User: A glutamine sits between an arginine and an aspartate in a loop of my target, a Nudix hydrolase domain-containing protein from Actinomycetes. What does an antibody Fv need to recognize this patch?

Target: MRTQPNIIGVHLVFEQAGQVLLQQRSPNARFAAREWHVPAGHLEAESAAECAVREAGEELGVLIDRQDLRLVHVLHYRGNAAGSSPRMQLFFRVLDYRGTPKICEPDRCIALGWYPTSSLPSPLVDYTAVALTSIAANRLYSSMGWGA

Starting Fv: VH: EVQLQESGPSLVKPSQTLSLTCSVTGDSVSNGRWSWIRKFPGNKLEYMGYIRRGGITIYHPSLKSRISITRDTSKNQHYLQLSSVTTEDTATYYCANNGEEYWGEGTLVTVSA VL: DIVLTQSPATLSVTPGDSVSLSCRASQSVEDYLHWYQQKSHESPRLLIKYTSTRMSGIPSRFSGSGSGTDFTLSINSVETEDFGMYFCQQSYDNPFTFGGGTKLEIK

Modelled complex:
Amino acid sequence: MRTQPNIIGVHLVFEQAGQVLLQQRSPNARFAAREWHVPAGHLEAESAAECAVREAGEELGVLIDRQDLRLVHVLHYRGNAAGSSPRMQLFFRVLDYRGTPKICEPDRCIALGWYPTSSLPSPLVDYTAVALTSIAANRLYSSMGWGA
Amino acid sequence: EVQLQESGPSLVKPSQTLSLTCSVTGDSVSNGRWSWIRKFPGNKLEYMGYIRRGGITIYHPSLKSRISITRDTSKNQHYLQLSSVTTEDTATYYCANNGEEYWGEGTLVTVSA
Amino acid sequence: DIVLTQSPATLSVTPGDSVSLSCRASQSVEDYLHWYQQKSHESPRLLIKYTSTRMSGIPSRFSGSGSGTDFTLSINSVETEDFGMYFCQQSYDNPFTFGGGTKLEIK
């Protein structure tokens, strides 16, 4: 194949009162175990906005209307793992939703909370840290791991 | 089941402020988006604006100098105020919930001297 | 503001006919186009959300299609309960706007 397959990751940025919603990955995760990130999932046979809505329901139990999603950052990621696919990480700001976020997938997520952007929990997944900084700076695009 | 009901005066004089209440049952007004829409004589609909989480409001630009949408979570109500009305503000006013799945019955407001 | 133009203004049909109602946007709204029905003395009723997603309880004879600027609501085999006004609405950009409506009436 002459093209490079990429995994599409869809990330949800919930914000309130200067805080961002973060979840902690399971210790059994194959990637970034126990690290904090925004709620996220992989694209399936759907549009990216539909993925964001589906993942919000599955992971957090909240209902998002697609019109309340705004793409705010794209991060092209190449991890260190041998043979891993590169990732196109899409970050959607969530302007509105129904319900109260809760852990709906406890086998994948061990903690969920709102954190001030000035005092984020540690360790943060490396591309999540870059993305949140980039979003605050109003940058649309960043890349990681391609120049090394 | 979500139910919405508009209430307020049916007659308002020009230059006064139109004030309407939307009473909600079956859902919380703090949950998602809550909207006001009006229908003019002649079947023309106008999306006036909404209030969403965090108290953020979005208004139709032609109305933003005269419109206020607010809510009271303890009474589970949201409100429309439209100042400096003219006869052109005569319409049936509806409130609606997130995604406009549920609408109130509507209330006709006539602006007349 | 995004202008939605609905055509025809009036559509006179016999129950059992199949019809198509048109909504054209002045600029692309992608698939952020929704359809409402309003019968006499009733509030608007959301039929189709995001171009083609039928709301719960809406009969399968209603379907939506299109993208970008051109959208269609189709009613396969119109029933007597379907007569009334039909409006399209976009939620792509503020302000959200409605079309002028199509009246579906019995011949």

Expert: All structures and binding outcomes here come from a predictive model, not from measurement. H: and L: mark the antibody's heavy and light chains, target residues have no prefix, and numbering is sequential along each chain. Initially, the light chain meets the loop around Gln67, while the heavy chain mainly covers Leu95 through Gly99.

User: The first step puts histidine in place of H:Arg33, glutamine in place of H:Trp34, tyrosine in place of H:Arg52 and glutamine in place of L:Asp31. What happens?

Expert: It greatly underperforms the starting design in silico. Originally, H:Arg33 forms salt bridges with Asp65 and Asp68, L:Asp31 pairs with Arg66, H:Arg52 rests against Leu95 and Asp96, and H:Trp34 grazes Arg98. The variant cannot be placed reliably. Lost charge pairing is a plausible cause, though no change is isolated.

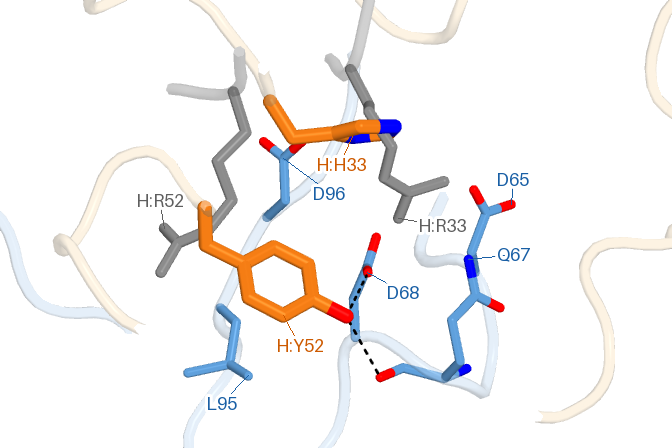
Histidine in place of H:Arg33 and tyrosine in place of H:Arg52, with old side chains gray, new ones orange, and target residues including Asp65, Asp68 and Asp96 blue. Here and below, any dashes link polar atoms that lie close in one sampled model; the text counts only contacts that most of the models share.

User: What about asparagine in place of H:Arg53?

Expert: That is a far poorer predicted binder. This CDR-H2 arginine lies against Tyr97, forms a salt bridge with Asp96 and hydrogen-bonds to the backbone of Tyr97 and Gly99. With asparagine, no dependable arrangement emerges, suggesting that length, positive charge or both matter here.

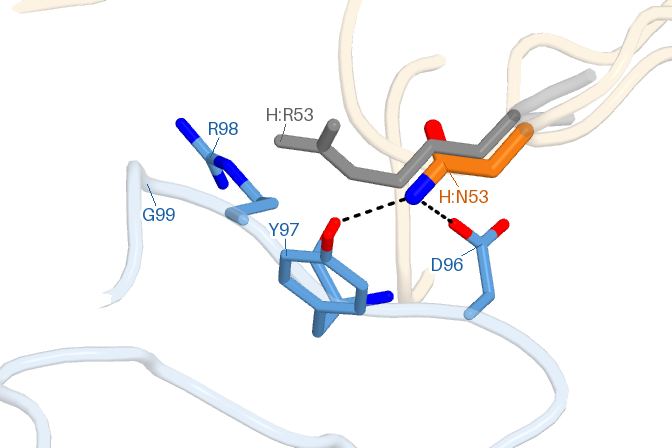
Asparagine in place of H:Arg53, with Asp96 through Gly99.

User: And tyrosine in place of H:Arg53, glutamate in place of L:Asp31, asparagine in place of L:Tyr50 and methionine in place of L:Phe96?

Expert: By the model, this is much less likely to bind, and its position is uncertain. Besides replacing H:Arg53, it alters the partner of Arg66 and removes two rings: L:Tyr50, which hydrogen-bonds along Asp65 to Gln67, and L:Phe96, which leans on Gln67. Both halves of the interface may suffer.

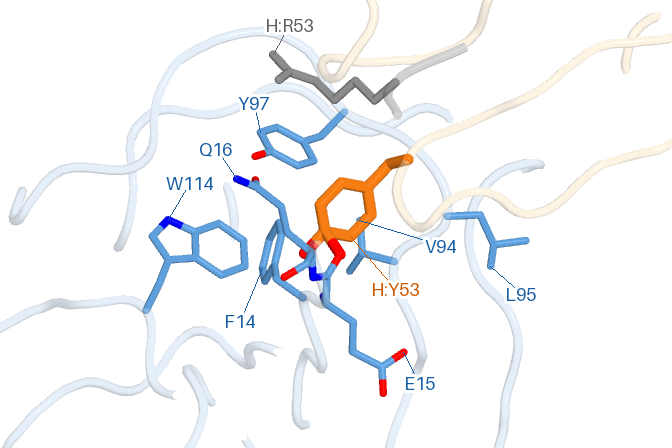
Tyrosine in place of H:Arg53, with target residues including Phe14, Leu95, Tyr97 and Trp114.

User: How does glycine in place of H:Asn98 fare?

Expert: It outperforms the starting design in silico and becomes the best design so far. The CDR-H3 asparagine presses against Arg98, whereas glycine hardly reaches it. Reduced contact does not itself explain the gain, but glycine may ease crowding or let the loop bend more comfortably.

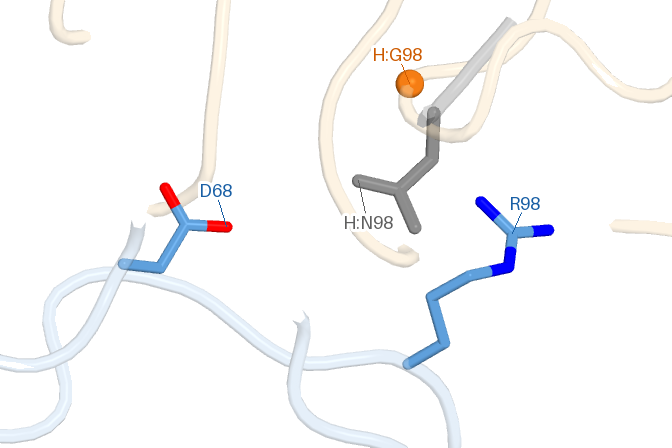
Glycine in place of H:Asn98, with Asp68 and Arg98.

User: What does alanine in place of L:Thr51 do?

Expert: It performs about the same in silico as the best design so far and is not kept. Neither side chain at this CDR-L2 position steadily touches the target.

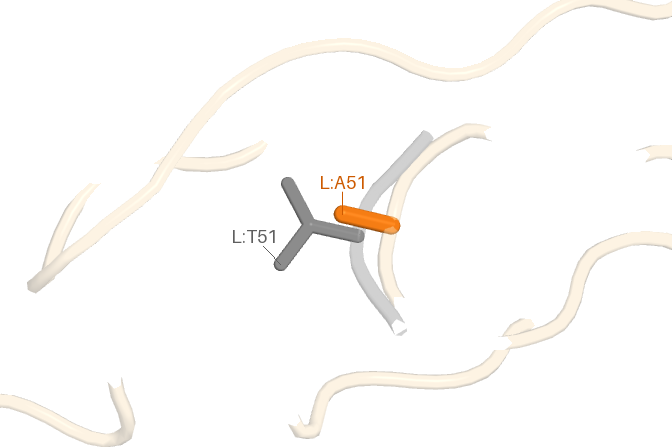
Alanine in place of L:Thr51, with no target residue nearby.

User: And serine in place of H:Gly99?

Expert: Predicted binding is essentially unchanged, so glycine stays. Neither residue makes lasting contact from this CDR-H3 position.

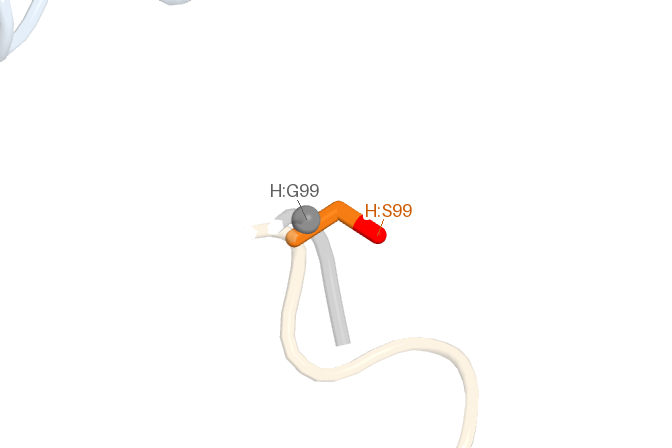
Serine in place of H:Gly99, with no target residue nearby.

User: What comes of asparagine in place of H:Gly32, histidine in place of H:Arg52 and glutamate in place of H:Gly98?

Expert: The combination underperforms heavily in silico, with no trustworthy placement. Beforehand, H:Gly32 hydrogen-bonds to Tyr97, backbone to backbone, H:Arg52 bonds to the Leu95 backbone, and H:Gly98 brushes Arg98. Giving both glycines side chains may crowd the interface, although the histidine could also contribute.

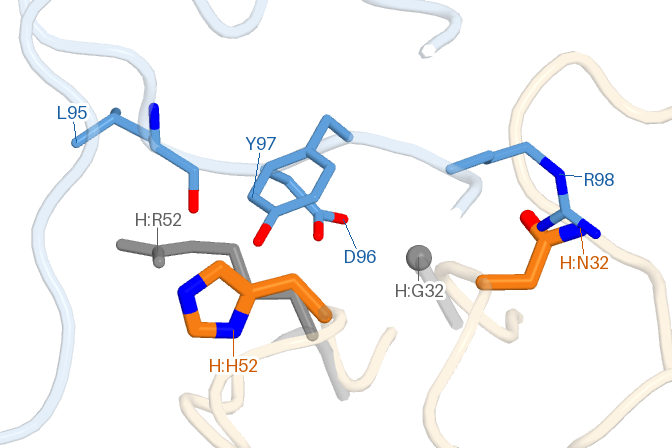
Histidine in place of H:Arg52 and asparagine in place of H:Gly32, overlaid on the earlier pose beside Leu95 through Arg98.

User: How about histidine in place of H:Asn31?

Expert: It is a poorer predicted binder than the best design so far. Histidine still rests against Arg98, but this CDR-H1 position loses its hydrogen bonds to Arg98 and the Gly99 backbone. Neighbouring bonds shift too, with H:Gly32 trading Tyr97 for Asp96. The compact amide probably fits here better than a ring.

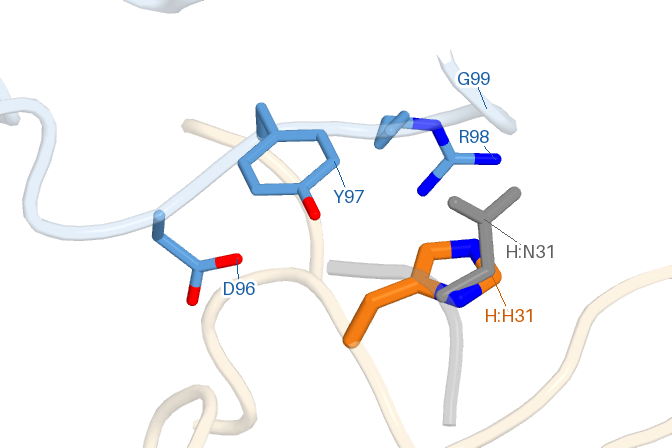
Histidine in place of H:Asn31, with Asp96 through Gly99.

User: And leucine in place of H:Gly32, tryptophan in place of H:Arg33 and lysine in place of H:Arg53?

Expert: The model finds this far less likely to bind and settles on no convincing complex. All three original residues hydrogen-bond within Asp96 to Gly99, and H:Arg33 also pairs with Asp65 and Asp68. Added bulk and lost charge in CDR-H1 could be responsible, but the effects cannot be separated.

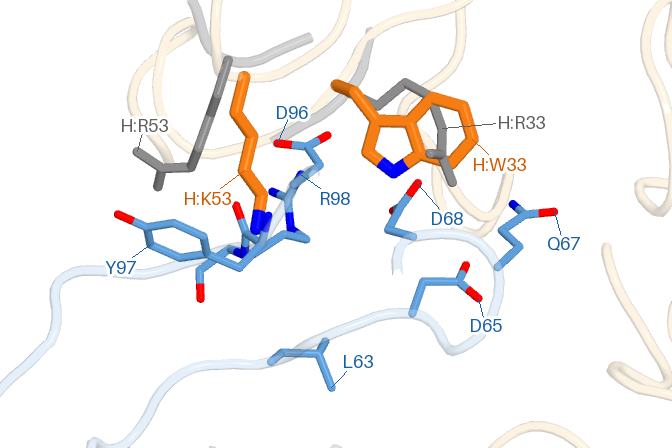
Lysine in place of H:Arg53 and tryptophan in place of H:Arg33, overlaid on the earlier pose near Asp65, Asp68, Asp96 and Tyr97.

User: What about valine in place of H:Arg52?

Expert: It is a comparable predicted binder and is not adopted. Valine still touches Asp96 but gives up Leu95. Elsewhere, H:Arg53 loses its Asp96 salt bridge and H:Gly32 its Tyr97 bond, while the light chain gains packing against Arg66 and Gln67. The lost contacts appear dispensable or compensated.

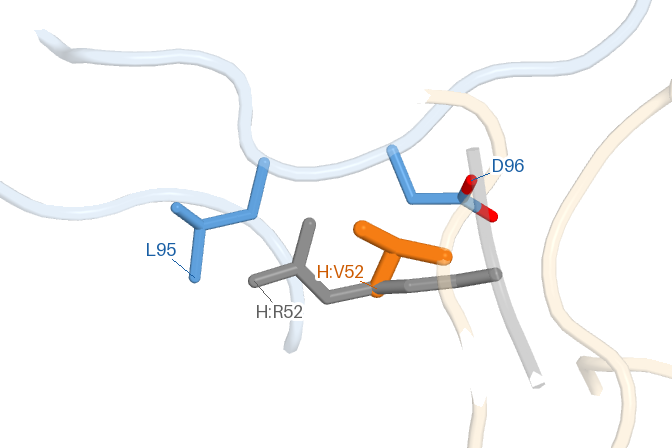
Valine in place of H:Arg52, with Leu95 and Asp96.

User: What follows from lysine in place of H:Gly32, glutamine in place of H:Asn97 and tyrosine in place of L:Phe96?

Expert: A much poorer predicted binder results, with no reliable orientation. Each change enlarges a residue next to the target: H:Gly32 at Tyr97, H:Asn97 at the fringe of Arg98, and L:Phe96 at Gln67. Crowding is one possible explanation.

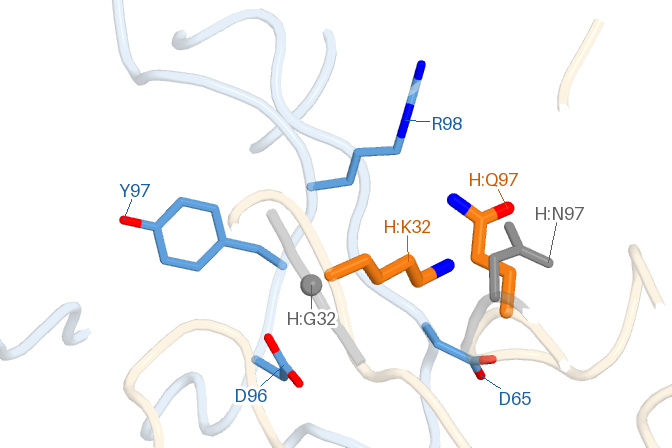
Lysine in place of H:Gly32 and glutamine in place of H:Asn97, with Asp65 and Asp96 through Arg98.

User: And valine in place of H:Arg52, lysine in place of H:Arg53 and alanine in place of L:Ser91?

Expert: This step outperforms the best design so far in silico, and all three changes carry forward. Valine covers Leu95 and Asp96 without arginine's hydrogen bond. Lysine keeps contact with Tyr97 and Gly99, while a backbone hydrogen bond replaces the Asp96 salt bridge. Alanine nestles against Gln67, which now hydrogen-bonds to L:His34 instead of the serine. H:Gly32 loses its Tyr97 bond. Smaller side chains may let the surfaces settle together, but the credit belongs to the combination.

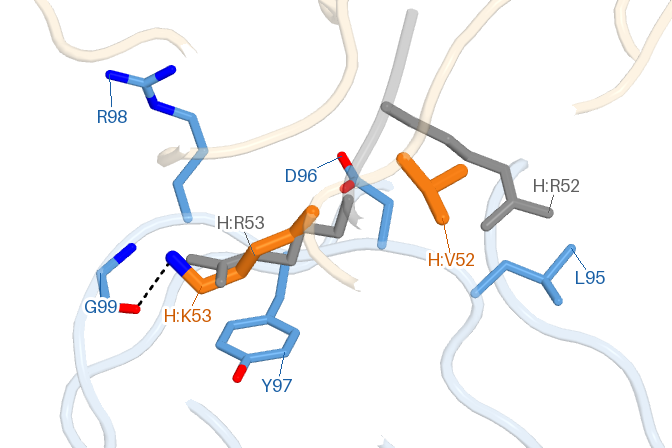
Lysine in place of H:Arg53 and valine in place of H:Arg52, with Leu95 through Gly99.

User: How does isoleucine in place of L:Val29 do?

Expert: It is about as likely to bind, by the model, so valine remains. Neither engages the target steadily from CDR-L1, though H:Arg33 loses some packing against Asp96.

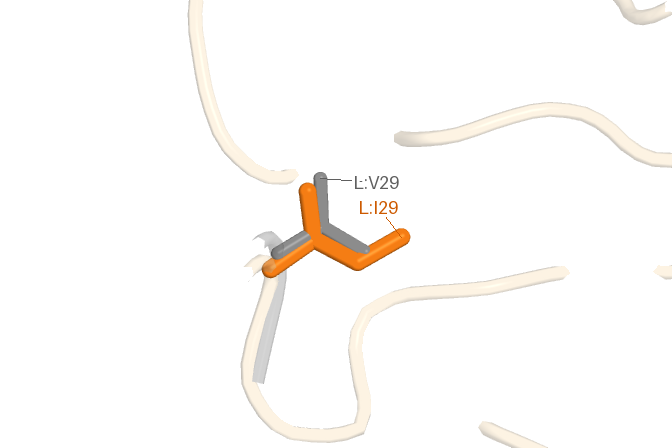
Isoleucine in place of L:Val29, with no target residue nearby.

User: And asparagine in place of L:Asp93?

Expert: The two designs are roughly level in silico, and aspartate stays. Neither residue holds a target contact from CDR-L3. Packing lapses between H:Arg33 and Asp96 and between H:Val52 and Leu95, apparently at little cost.

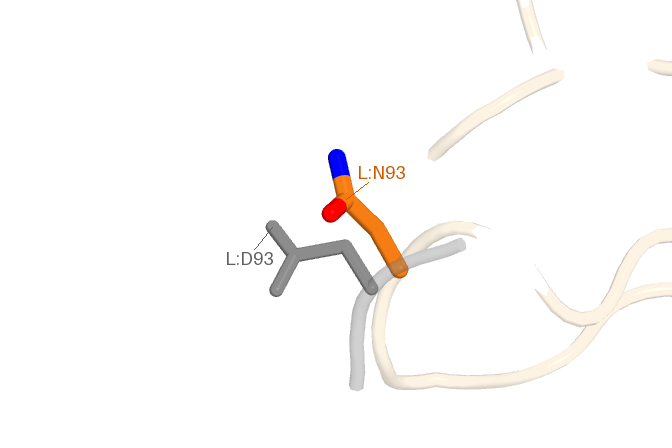
Asparagine in place of L:Asp93, with no target residue nearby.

User: What about arginine in place of H:Trp34, serine in place of H:Gly99, phenylalanine in place of L:Tyr32 and histidine in place of L:Pro95?

Expert: Together they give a better predicted binder, and all are kept. Phenylalanine lies against Arg66 and Gln67 just as tyrosine does, and the other three positions have no persistent contact before or after. L:Asn94 gains a hydrogen bond to Arg70. Meanwhile, Arg98 loses its salt bridge with H:Asp27 and its hydrogen bond with H:Asn31, and H:Arg33 releases Asp65. These contacts do not clearly explain the gain, which may reflect reshaped loops.

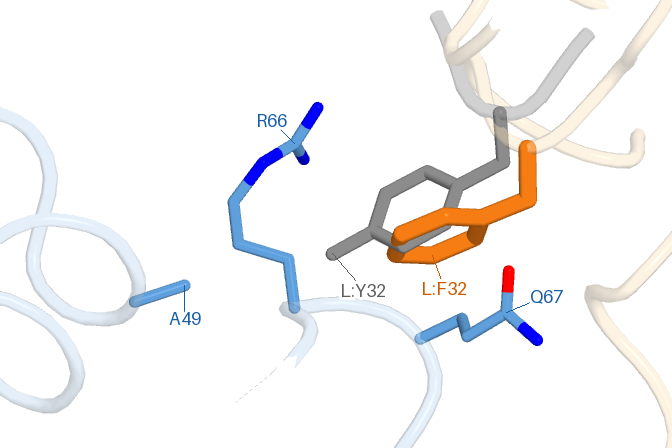
Phenylalanine in place of L:Tyr32, with Ala49, Arg66 and Gln67.

User: Which design is best overall?

Expert: The one just described, which is far more likely to bind than the start, by the model. It carries H:Arg34, H:Val52, H:Lys53, H:Gly98, H:Ser99, L:Phe32, L:Ala91 and L:His95.

Final Fv: VH: EVQLQESGPSLVKPSQTLSLTCSVTGDSVSNGRRSWIRKFPGNKLEYMGYIVKGGITIYHPSLKSRISITRDTSKNQHYLQLSSVTTEDTATYYCANGSEEYWGEGTLVTVSA VL: DIVLTQSPATLSVTPGDSVSLSCRASQSVEDFLHWYQQKSHESPRLLIKYTSTRMSGIPSRFSGSGSGTDFTLSINSVETEDFGMYFCQQAYDNHFTFGGGTKLEIK

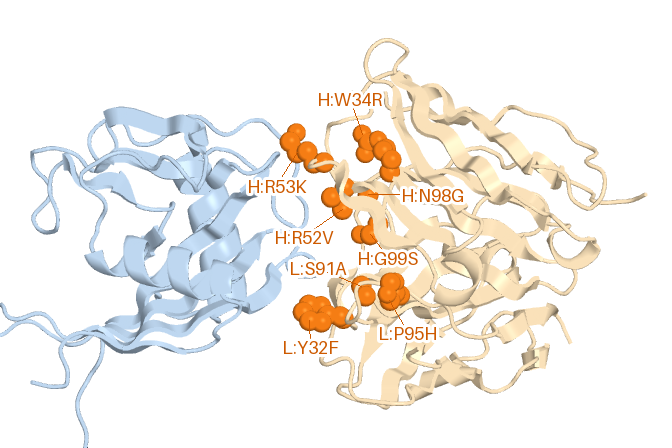
The whole final complex, with the target pale blue, the binder pale orange and side chains that differ from the start as orange spheres.

User: So what does this target want from a binder?

Expert: The predictions favor complementary charges around Gln67: H:Arg33 for Asp68, L:Lys49 for Asp65 and L:Asp31 for Arg66. The rings of L:Phe32 and L:Tyr50 cover Arg66 and Gln67, small L:Ala91 and polar L:His34 meet that glutamine, and L:Asn94 reaches Arg70. Along Leu95 to Gly99, they favor a compact amide at H:Asn31, a long positive side chain at H:Lys53 and no side chain at H:Gly98, while modest packing from H:Val52 suffices.

They argue against histidine at H:31 and asparagine at H:53. Enlarging H:Gly32 or putting a ring in place of H:Arg33 also looks risky, though that evidence comes only from combined changes.